The target is a carrier domain-containing protein from Desulfovibrio.

Target sequence: MQHNEFIDIFKDVIQSDSDIAMDSTLEGIEEWDSMAMMALIAYFDVKLGITVTFDQLHALKCVRDVALLVPGFEA

Starting nanobody (the binder), numbered sequentially along the chain: QVQLQESGGGLVQAGGSLRLSCAGSGRTDSLSIMAWFRQAPGKEREFVSSIILGEGSAVYRDSVKGRFTIARDNAANAVYLQMNSLKPEDTAVYYCAAIDLVRRKNYWGQGTQVTVSS

Modelled complex:
């Protein structure tokens, strides 16, 4: 999965129109909240077949940290 | 539209048990995940547990693992939270949440109070 592909998915799942890059801090994204993290948990399980916990997501700092959870993500 | 209604809250002594229910009504056929959150006075709302409605995969915050169990009702439009070995720090308003990834919709219930006395 390439960088632009991940960014598009990420913005869609958290329902954000913000200008987001891999180095964007999660805390700086207005839509990054408990519901966004739950939506990612659902997406990872339903679409990617992986289990991610809320505590894992809550501990992350930037968008790249989330991307690195995706199997086959290309750095 | 989806409406979520929590029930089963109350007052219980430490070490006791409660079972919370969250019933969904309306267009619930494409809900992807349901979850429980909680909020104590003066604190931020925190995740408790979630369940993927298709395959039933469950996730828990570490502090409730082994004490709380999330499960689906056979009706598929409801989830339960079985809370055992309750502690005073579990005292909070418990909120049900649901996400429909297909319709891009998120829903909250109105909350049910759980109070654990020593």
């Amino acid at each position: 999965m390439q960088h632009n592909e991940f960014i598009d998915i990420f913005k869609d799942v958290i329902q954000s129109d913000s200008d987001i890059a891999m180095d964007s801090t999660l805390e700086g994204i207005e839509e990054w909240d408990s519901m966004a993290m739950m939506a990612l948990i659902a997406y990872f399980d339903v679409k990617l077949g992986i289990t991610v916990t809320f505590d894992q997501l809550h501990a992350l700092k930037c968008v790249r940290d989330v991307a690195l959870l995706v199997p086959g993500f290309e750095a | 539209q989806v409406q979520l209604q929590e029930s089963g809250g109350g007052l219980v002594q430490a070490g006791g048990s409660l079972r919370l229910s969250c019933a969904g009504s309306g267009r619930t056929d494409s809900l992807s995940i349901m979850a429980w959150f909680r909020q104590a006075p003066g604190k931020e709302r925190e995740f408790v547990s979630s369940i993927i409605l298709g395959e039933g995969s469950a996730v828990y915050r570490d502090s409730v693992k082994g004490r709380f169990t999330i499960a689906r009702d056979n009706a598929a439009n409801a989830v339960y939270l079985q809370m055992n070995s309750l502690k005073p720090e579990d005292t909070a308003v418990y909120y049900c949440a649901a996400i429909d990834l297909v319709r891009r919709k998120n829903y909250w219930g109105q909350g049910t109070q759980v109070t654990v006395s020593s």

All structures and binding effects described here are computed predictions, not measurements.

## Position 104

Q: What does R104P do in CDR3 of the starting nanobody?

A: The modelled interaction gets weaker. Arg104 forms a salt bridge with the target's Asp12 and a backbone hydrogen bond to its Gln15. With proline, the binder cannot be placed reliably. Proline has neither a charge nor a backbone NH, and it restricts the loop's shape, any of which could matter. The starting sequence remains the working design.

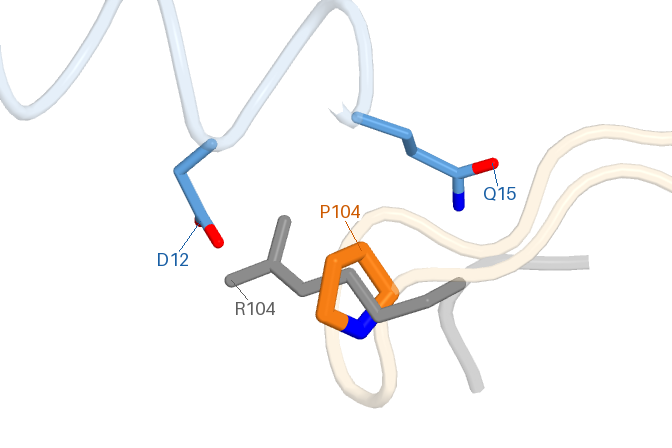
R104P near the target's Asp12 and Gln15, with the old side chain gray, the new one orange and target residues blue. Here and below, any dashes link polar atoms that lie close in one sampled model; the text goes by what most predictions agree on, which may be fewer bonds.

## Position 105

Q: How does K105Y, next along CDR3, fare?

A: It weakens the modelled interaction. Lysine and tyrosine both only graze the target's Gln15. Elsewhere, the binder's Leu101 gains contact with target Val46, while its Ile52 loses target Ala42. These shifts do not clearly explain the result, and Lys105 stays.

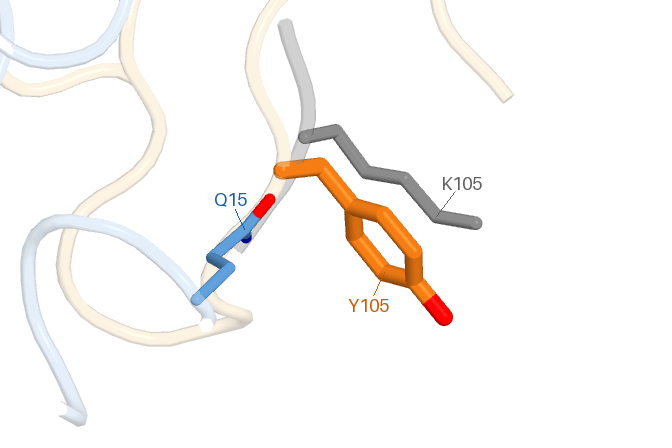
K105Y beside the target's Gln15.

## Position 99

Q: What happens when I99V shortens a CDR3 side chain?

A: The modelled interaction gets stronger. Ile99 lies against the target's helical Met35, Met38 and Ala39, and valine keeps Met38 and Ala39 while giving up Met35. It is still branched and hydrophobic, and may fit this nonpolar patch more comfortably with one carbon fewer. This candidate becomes the working design.

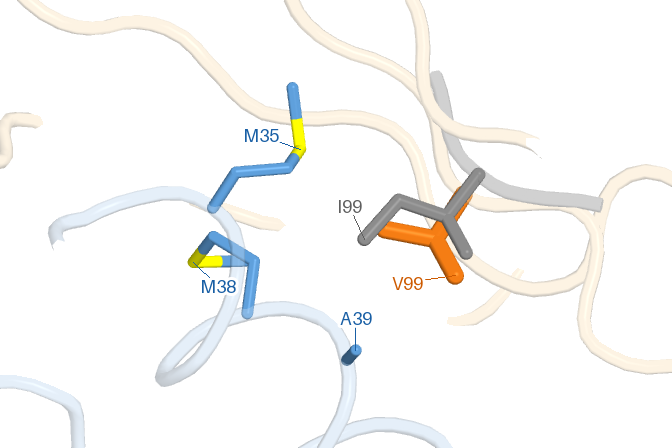
I99V with the target's Met35, Met38 and Ala39.

## Positions 57 and 106

Q: What comes of pairing S57Y in CDR2 with N106R in CDR3?

A: The pair makes the modelled interaction weaker. Ser57 skims the target's Asp45, whereas tyrosine rests on its Thr51. Arg106 keeps the contact Asn106 has with target Met35, reaches Ile14 and Gln15, and hydrogen-bonds to the Val13 backbone. The binder's Phe47, however, loses target Met38. The new contacts bring no net benefit, and neither substitution is kept.

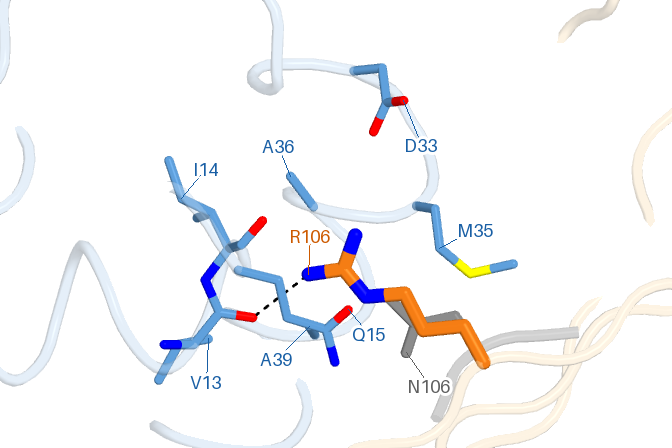
N106R with nearby target residues, including Val13, Ile14, Gln15 and Met35.

## Positions 52 and 99

Q: How does the binder respond to I52E in CDR2 together with V99N?

A: Its modelled interaction becomes much weaker, and its position on the target is uncertain. Ile52 lies against the target's Asp45, so glutamate could put two negative charges together. Asparagine brings a polar amide where Val99 meets the nonpolar target residues Met38 and Ala39. Either mismatch could be responsible, and both substitutions are dropped.

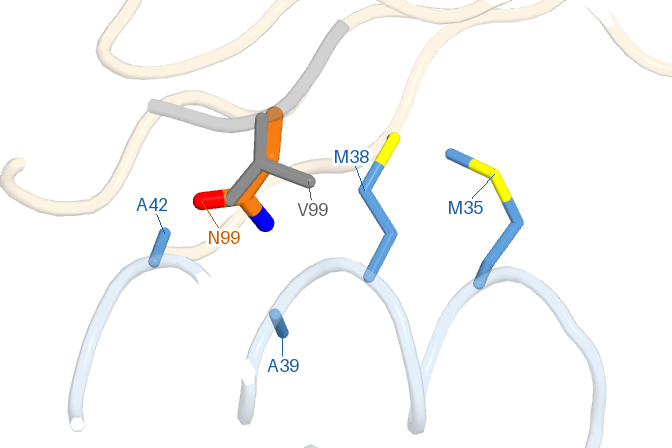
V99N with the target's Met35, Met38, Ala39 and Ala42.

## Positions 59 and 107

Q: What is the effect of V59T in CDR2 plus Y107S in CDR3?

A: Together they strengthen the modelled interaction. Val59 touches the target's Thr53, but threonine has no consistent partner. Tyrosine and serine at 107 both just brush target Met35. Small polar side chains may suit these peripheral sites, though the contacts do not account for the gain or show which substitution supplies it. Both enter the working design.

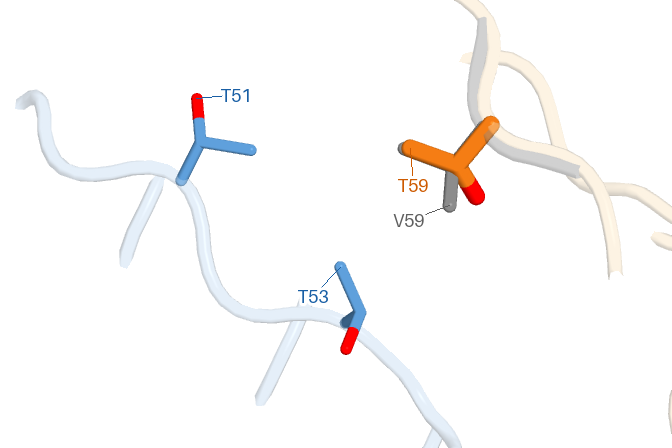
V59T near the target's Thr51 and Thr53.

## Position 98

Q: What does A98L do in CDR3?

A: The modelled interaction weakens sharply. Like alanine, leucine hardly reaches the target's Met35. Other contacts shift: the binder's Leu31 meets target Val46, Arg104 hydrogen-bonds to the target's Asp12 backbone, and Leu101 loses target Tyr43. The added bulk may disturb the shape of CDR3, so Ala98 is retained.

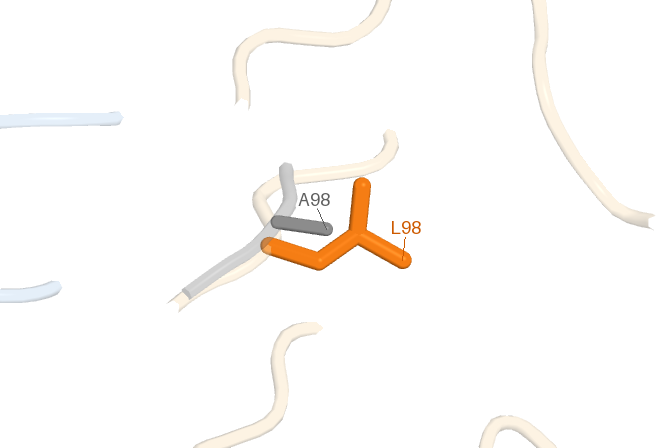
A98L, with no target residue close enough to be drawn.

## Positions 101 and 106

Q: How do L101H and N106Y work together in CDR3?

A: The result is a far weaker modelled interaction, with no dependable binding arrangement. In the working design, Leu101 covers the target's Ala42 and Tyr43, and Asn106 sits against its Met35. Histidine may be too polar for the first site, or tyrosine too large for the second. The pair is set aside.

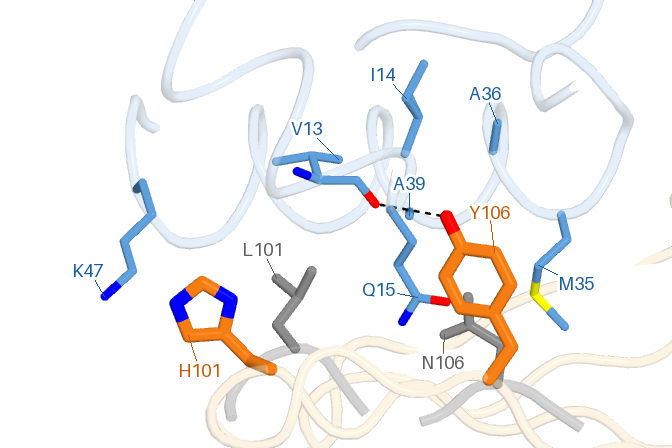
N106Y and L101H with nearby target residues, including Gln15, Met35, Ala39 and Lys47.

## Positions 99 and 106

Q: What if N106Y is combined with V99W?

A: The modelled interaction gets much weaker. Val99 fits against the target's Met38 and Ala39, and Asn106 against its Met35, but with both replaced the prediction settles on no trustworthy complex. Two large rings may crowd this short stretch of target helix, however hydrophobic it is. The working design is unchanged.

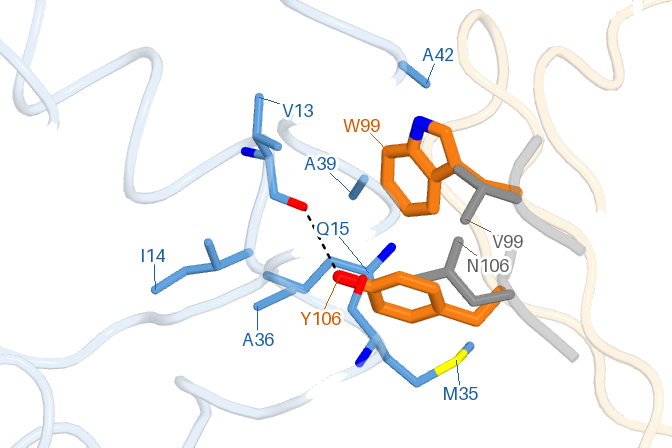
V99W and N106Y with nearby target residues, including Gln15, Met35, Ala39 and Ala42.

## Position 58

Q: What does A58T do in CDR2?

A: The modelled interaction stays about the same. Neither alanine nor threonine makes lasting contact with the target, which probably explains why a slightly larger, more polar side chain matters little. The working design keeps Ala58.

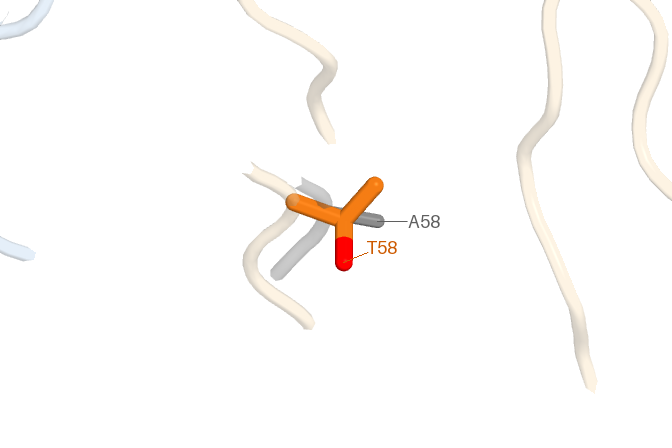
A58T, with no target residue near enough to appear.

## Positions 97 and 106

Q: How does A97F, at the base of CDR3, fare alongside N106Y?

A: This candidate's modelled interaction is far weaker. Ala97 lightly touches the target's Met35 and Asn106 rests against it, while the substituted binder has no reliable placement. Crowding around that methionine is plausible. Tyr106 is common to three such outcomes, which makes it suspect, but it is never tested alone. Neither substitution is adopted.

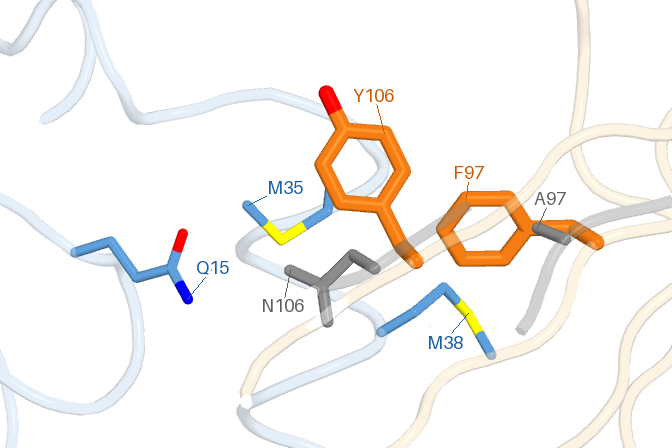
N106Y and A97F with the target's Gln15, Met35 and Met38.

## Position 104

Q: What follows when R104F puts an aromatic ring in place of the arginine?

A: A large weakening of the modelled interaction follows. Phenylalanine lies against the target's Asp12 and Val13 and keeps the backbone hydrogen bond to Gln15, but cannot form the salt bridge. The binder's Ile33 and Trp108 also lose target Ile41 and Ser34, respectively, and its Asp62 comes near the like-charged target Asp55. New contacts from binder Ala97 and Asn106 do not compensate. As with proline, the missing positive charge is a likely contributor, and Arg104 stays.

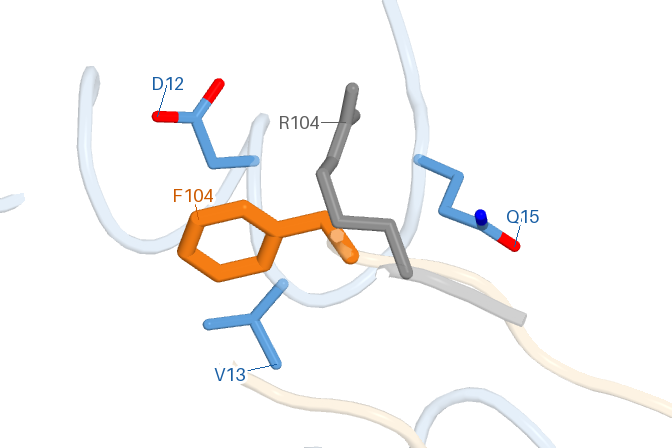
R104F with the target's Asp12, Val13 and Gln15.

## Positions 32 and 55

Q: What do S32T in CDR1 and E55S in CDR2 do together?

A: They make the modelled interaction stronger. Ser32 only grazes the target's Ala42, while threonine, with its extra methyl group, settles against it. Glu55 sits close to the target's Asp45, and neutral serine removes that pairing of like charges. The binder's Ala97 and Leu101 also gain target Met35 and Ala39, respectively. Better packing and less repulsion may both help, though their shares are unknown. Both substitutions join the working design.

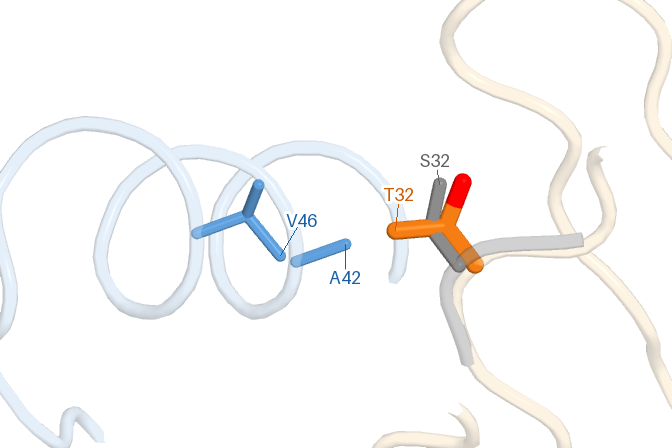
S32T with the target's Ala42 and Val46.

## Positions 99 and 105

Q: How does the CDR3 pair V99D and K105F fare?

A: The modelled interaction becomes far weaker. Aspartate keeps valine's contact with the target's Ala39 but loses Met38, and Phe105 lacks even lysine's glancing contact with target Gln15. Among other shifts, the binder's Phe47 loses target Met38 too, and Ala97 moves from target Met35 to Met38. A negative charge on this nonpolar patch is probably costly, although Phe105 may contribute. Both are discarded.

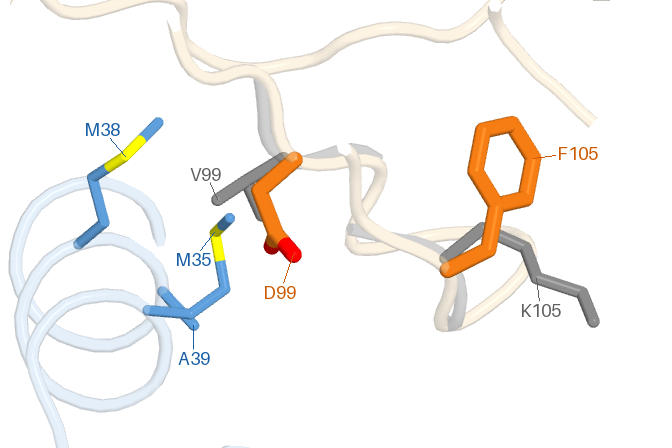
V99D and K105F with the target's Met35, Met38 and Ala39.

## Positions 33 and 99

Q: What happens with I33L in CDR1 and V99S?

A: Here the modelled interaction weakens greatly. Ile33 spans the target's Met38, Ile41 and Ala42, and leucine lets go of Met38. Ser99 only skims the surface that valine covers. The binder's Ala35, Ala97 and Leu101 also lose contacts along this target helix. Poorer coverage of the hydrophobic patch is a plausible cause, so Ile33 and Val99 remain.

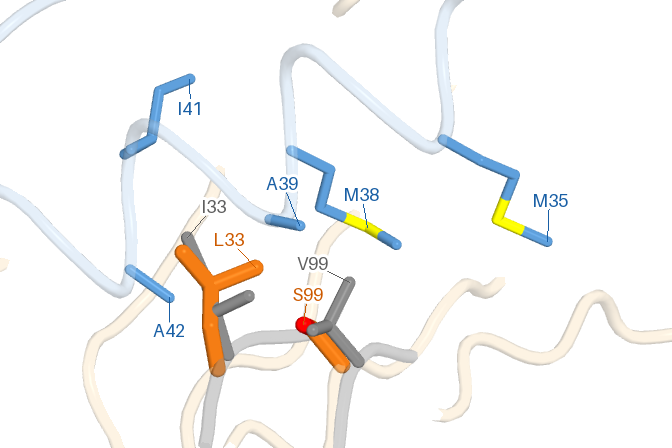
I33L and V99S with the target's Met35, Met38, Ala39, Ile41 and Ala42.

## Positions 33 and 104

Q: What is the outcome of I33M with R104Y?

A: The modelled interaction gets weaker. Methionine keeps isoleucine's contacts with the target's Met38, Ile41 and Ala42. Tyr104 lies along target Asp12, Val13 and Gln15, without arginine's salt bridge or backbone hydrogen bond. The binder's Ala97 and Leu101 lose target Met35 and Ala39, respectively. This fits a preference for a positive charge at 104, though Met33 may share the cost. Neither is carried forward.

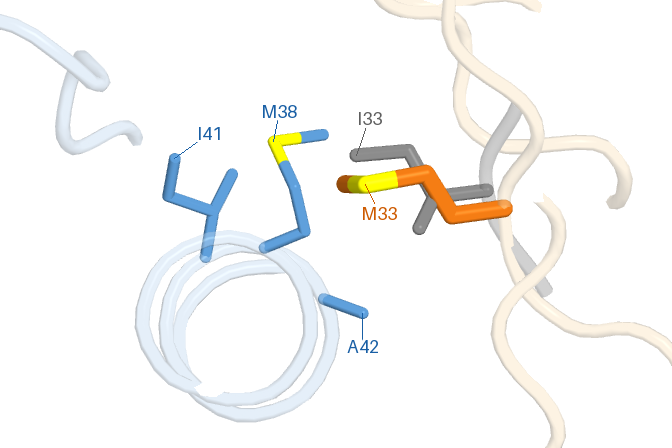
I33M with the target's Met38, Ile41 and Ala42.

## Positions 33 and 97

Q: What does I33P do when paired with A97L?

A: The combination gives a much weaker modelled interaction. Pro33 still reaches the target's Met38 and Ala42 but misses Ile41. Leu97 meets target Met38, whereas Ala97 meets Met35. Proline may strain the backbone of CDR1, and leucine may be too bulky at the base of CDR3. The working design stands.

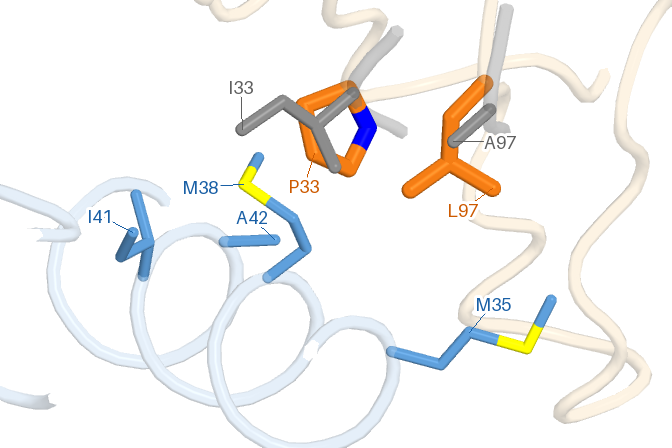
I33P and A97L with the target's Met35, Met38, Ile41 and Ala42.

## Positions 33 and 107

Q: And how does I33P fare with S107T?

A: The modelled interaction again gets much weaker. Proline here keeps isoleucine's target partners, Met38, Ile41 and Ala42, and Thr107 brushes target Met35 just as serine does. The binder's Thr32, Phe47 and Ala97 lose contacts, while Thr59, Val99 and Arg104 gain some. Since both Pro33 candidates do poorly, a backbone effect is plausible but unproven. Neither substitution is kept.

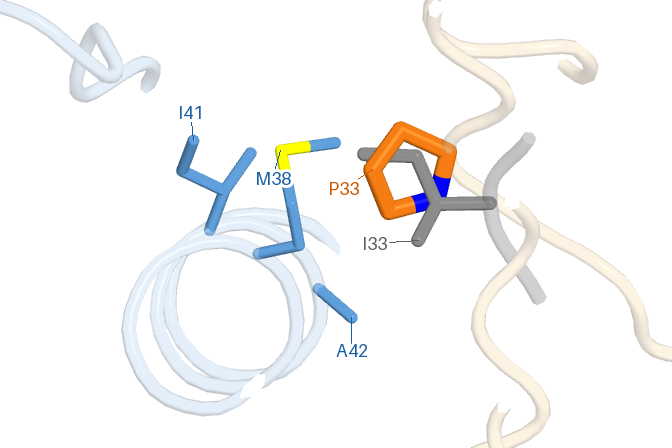
I33P with the target's Met38, Ile41 and Ala42.

## The resulting design

The best design overall carries S32T, E55S, V59T, I99V and Y107S. Its modelled interaction is far stronger than the starting nanobody's, and its interface is predicted with confidence.

Final sequence: QVQLQESGGGLVQAGGSLRLSCAGSGRTDSLTIMAWFRQAPGKEREFVSSIILGSGSATYRDSVKGRFTIARDNAANAVYLQMNSLKPEDTAVYYCAAVDLVRRKNSWGQGTQVTVSS

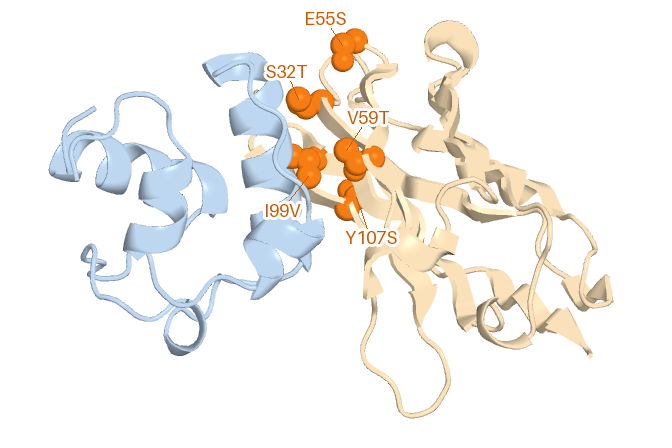
The whole final complex, with the target pale blue, the binder pale orange and side chains that differ from the start as orange spheres.

## What this target wants

The predictions favor close-fitting hydrophobic side chains over the target's helical Met35, Met38, Ala39, Ile41, Ala42 and Tyr43. The binder supplies Ile33, Val99 and Leu101, supported by the small Thr32, Ala35 and Ala97, with Asn106 beside target Met35. Its framework aromatics Phe37, Phe47 and Trp108, which are never varied, extend this surface to target Ser34 and Phe54.

At the acidic edges, the predictions favor a positive Arg104 opposite the target's Asp12 and Gln15, and uncharged Ile52 and Ser55 near its Asp45. Small polar residues are accommodated at binder positions 59 and 107.

The clearest things to avoid, from single substitutions, are proline or phenylalanine at binder position 104, leucine at 98 and tyrosine at 105. Paired substitutions argue less directly against polar, charged or very large residues at 99, bulk at 97 or 106, histidine at 101, glutamate at 52 and proline at 33. Throughout, the predictions favor matching shape and charge over simply adding contacts.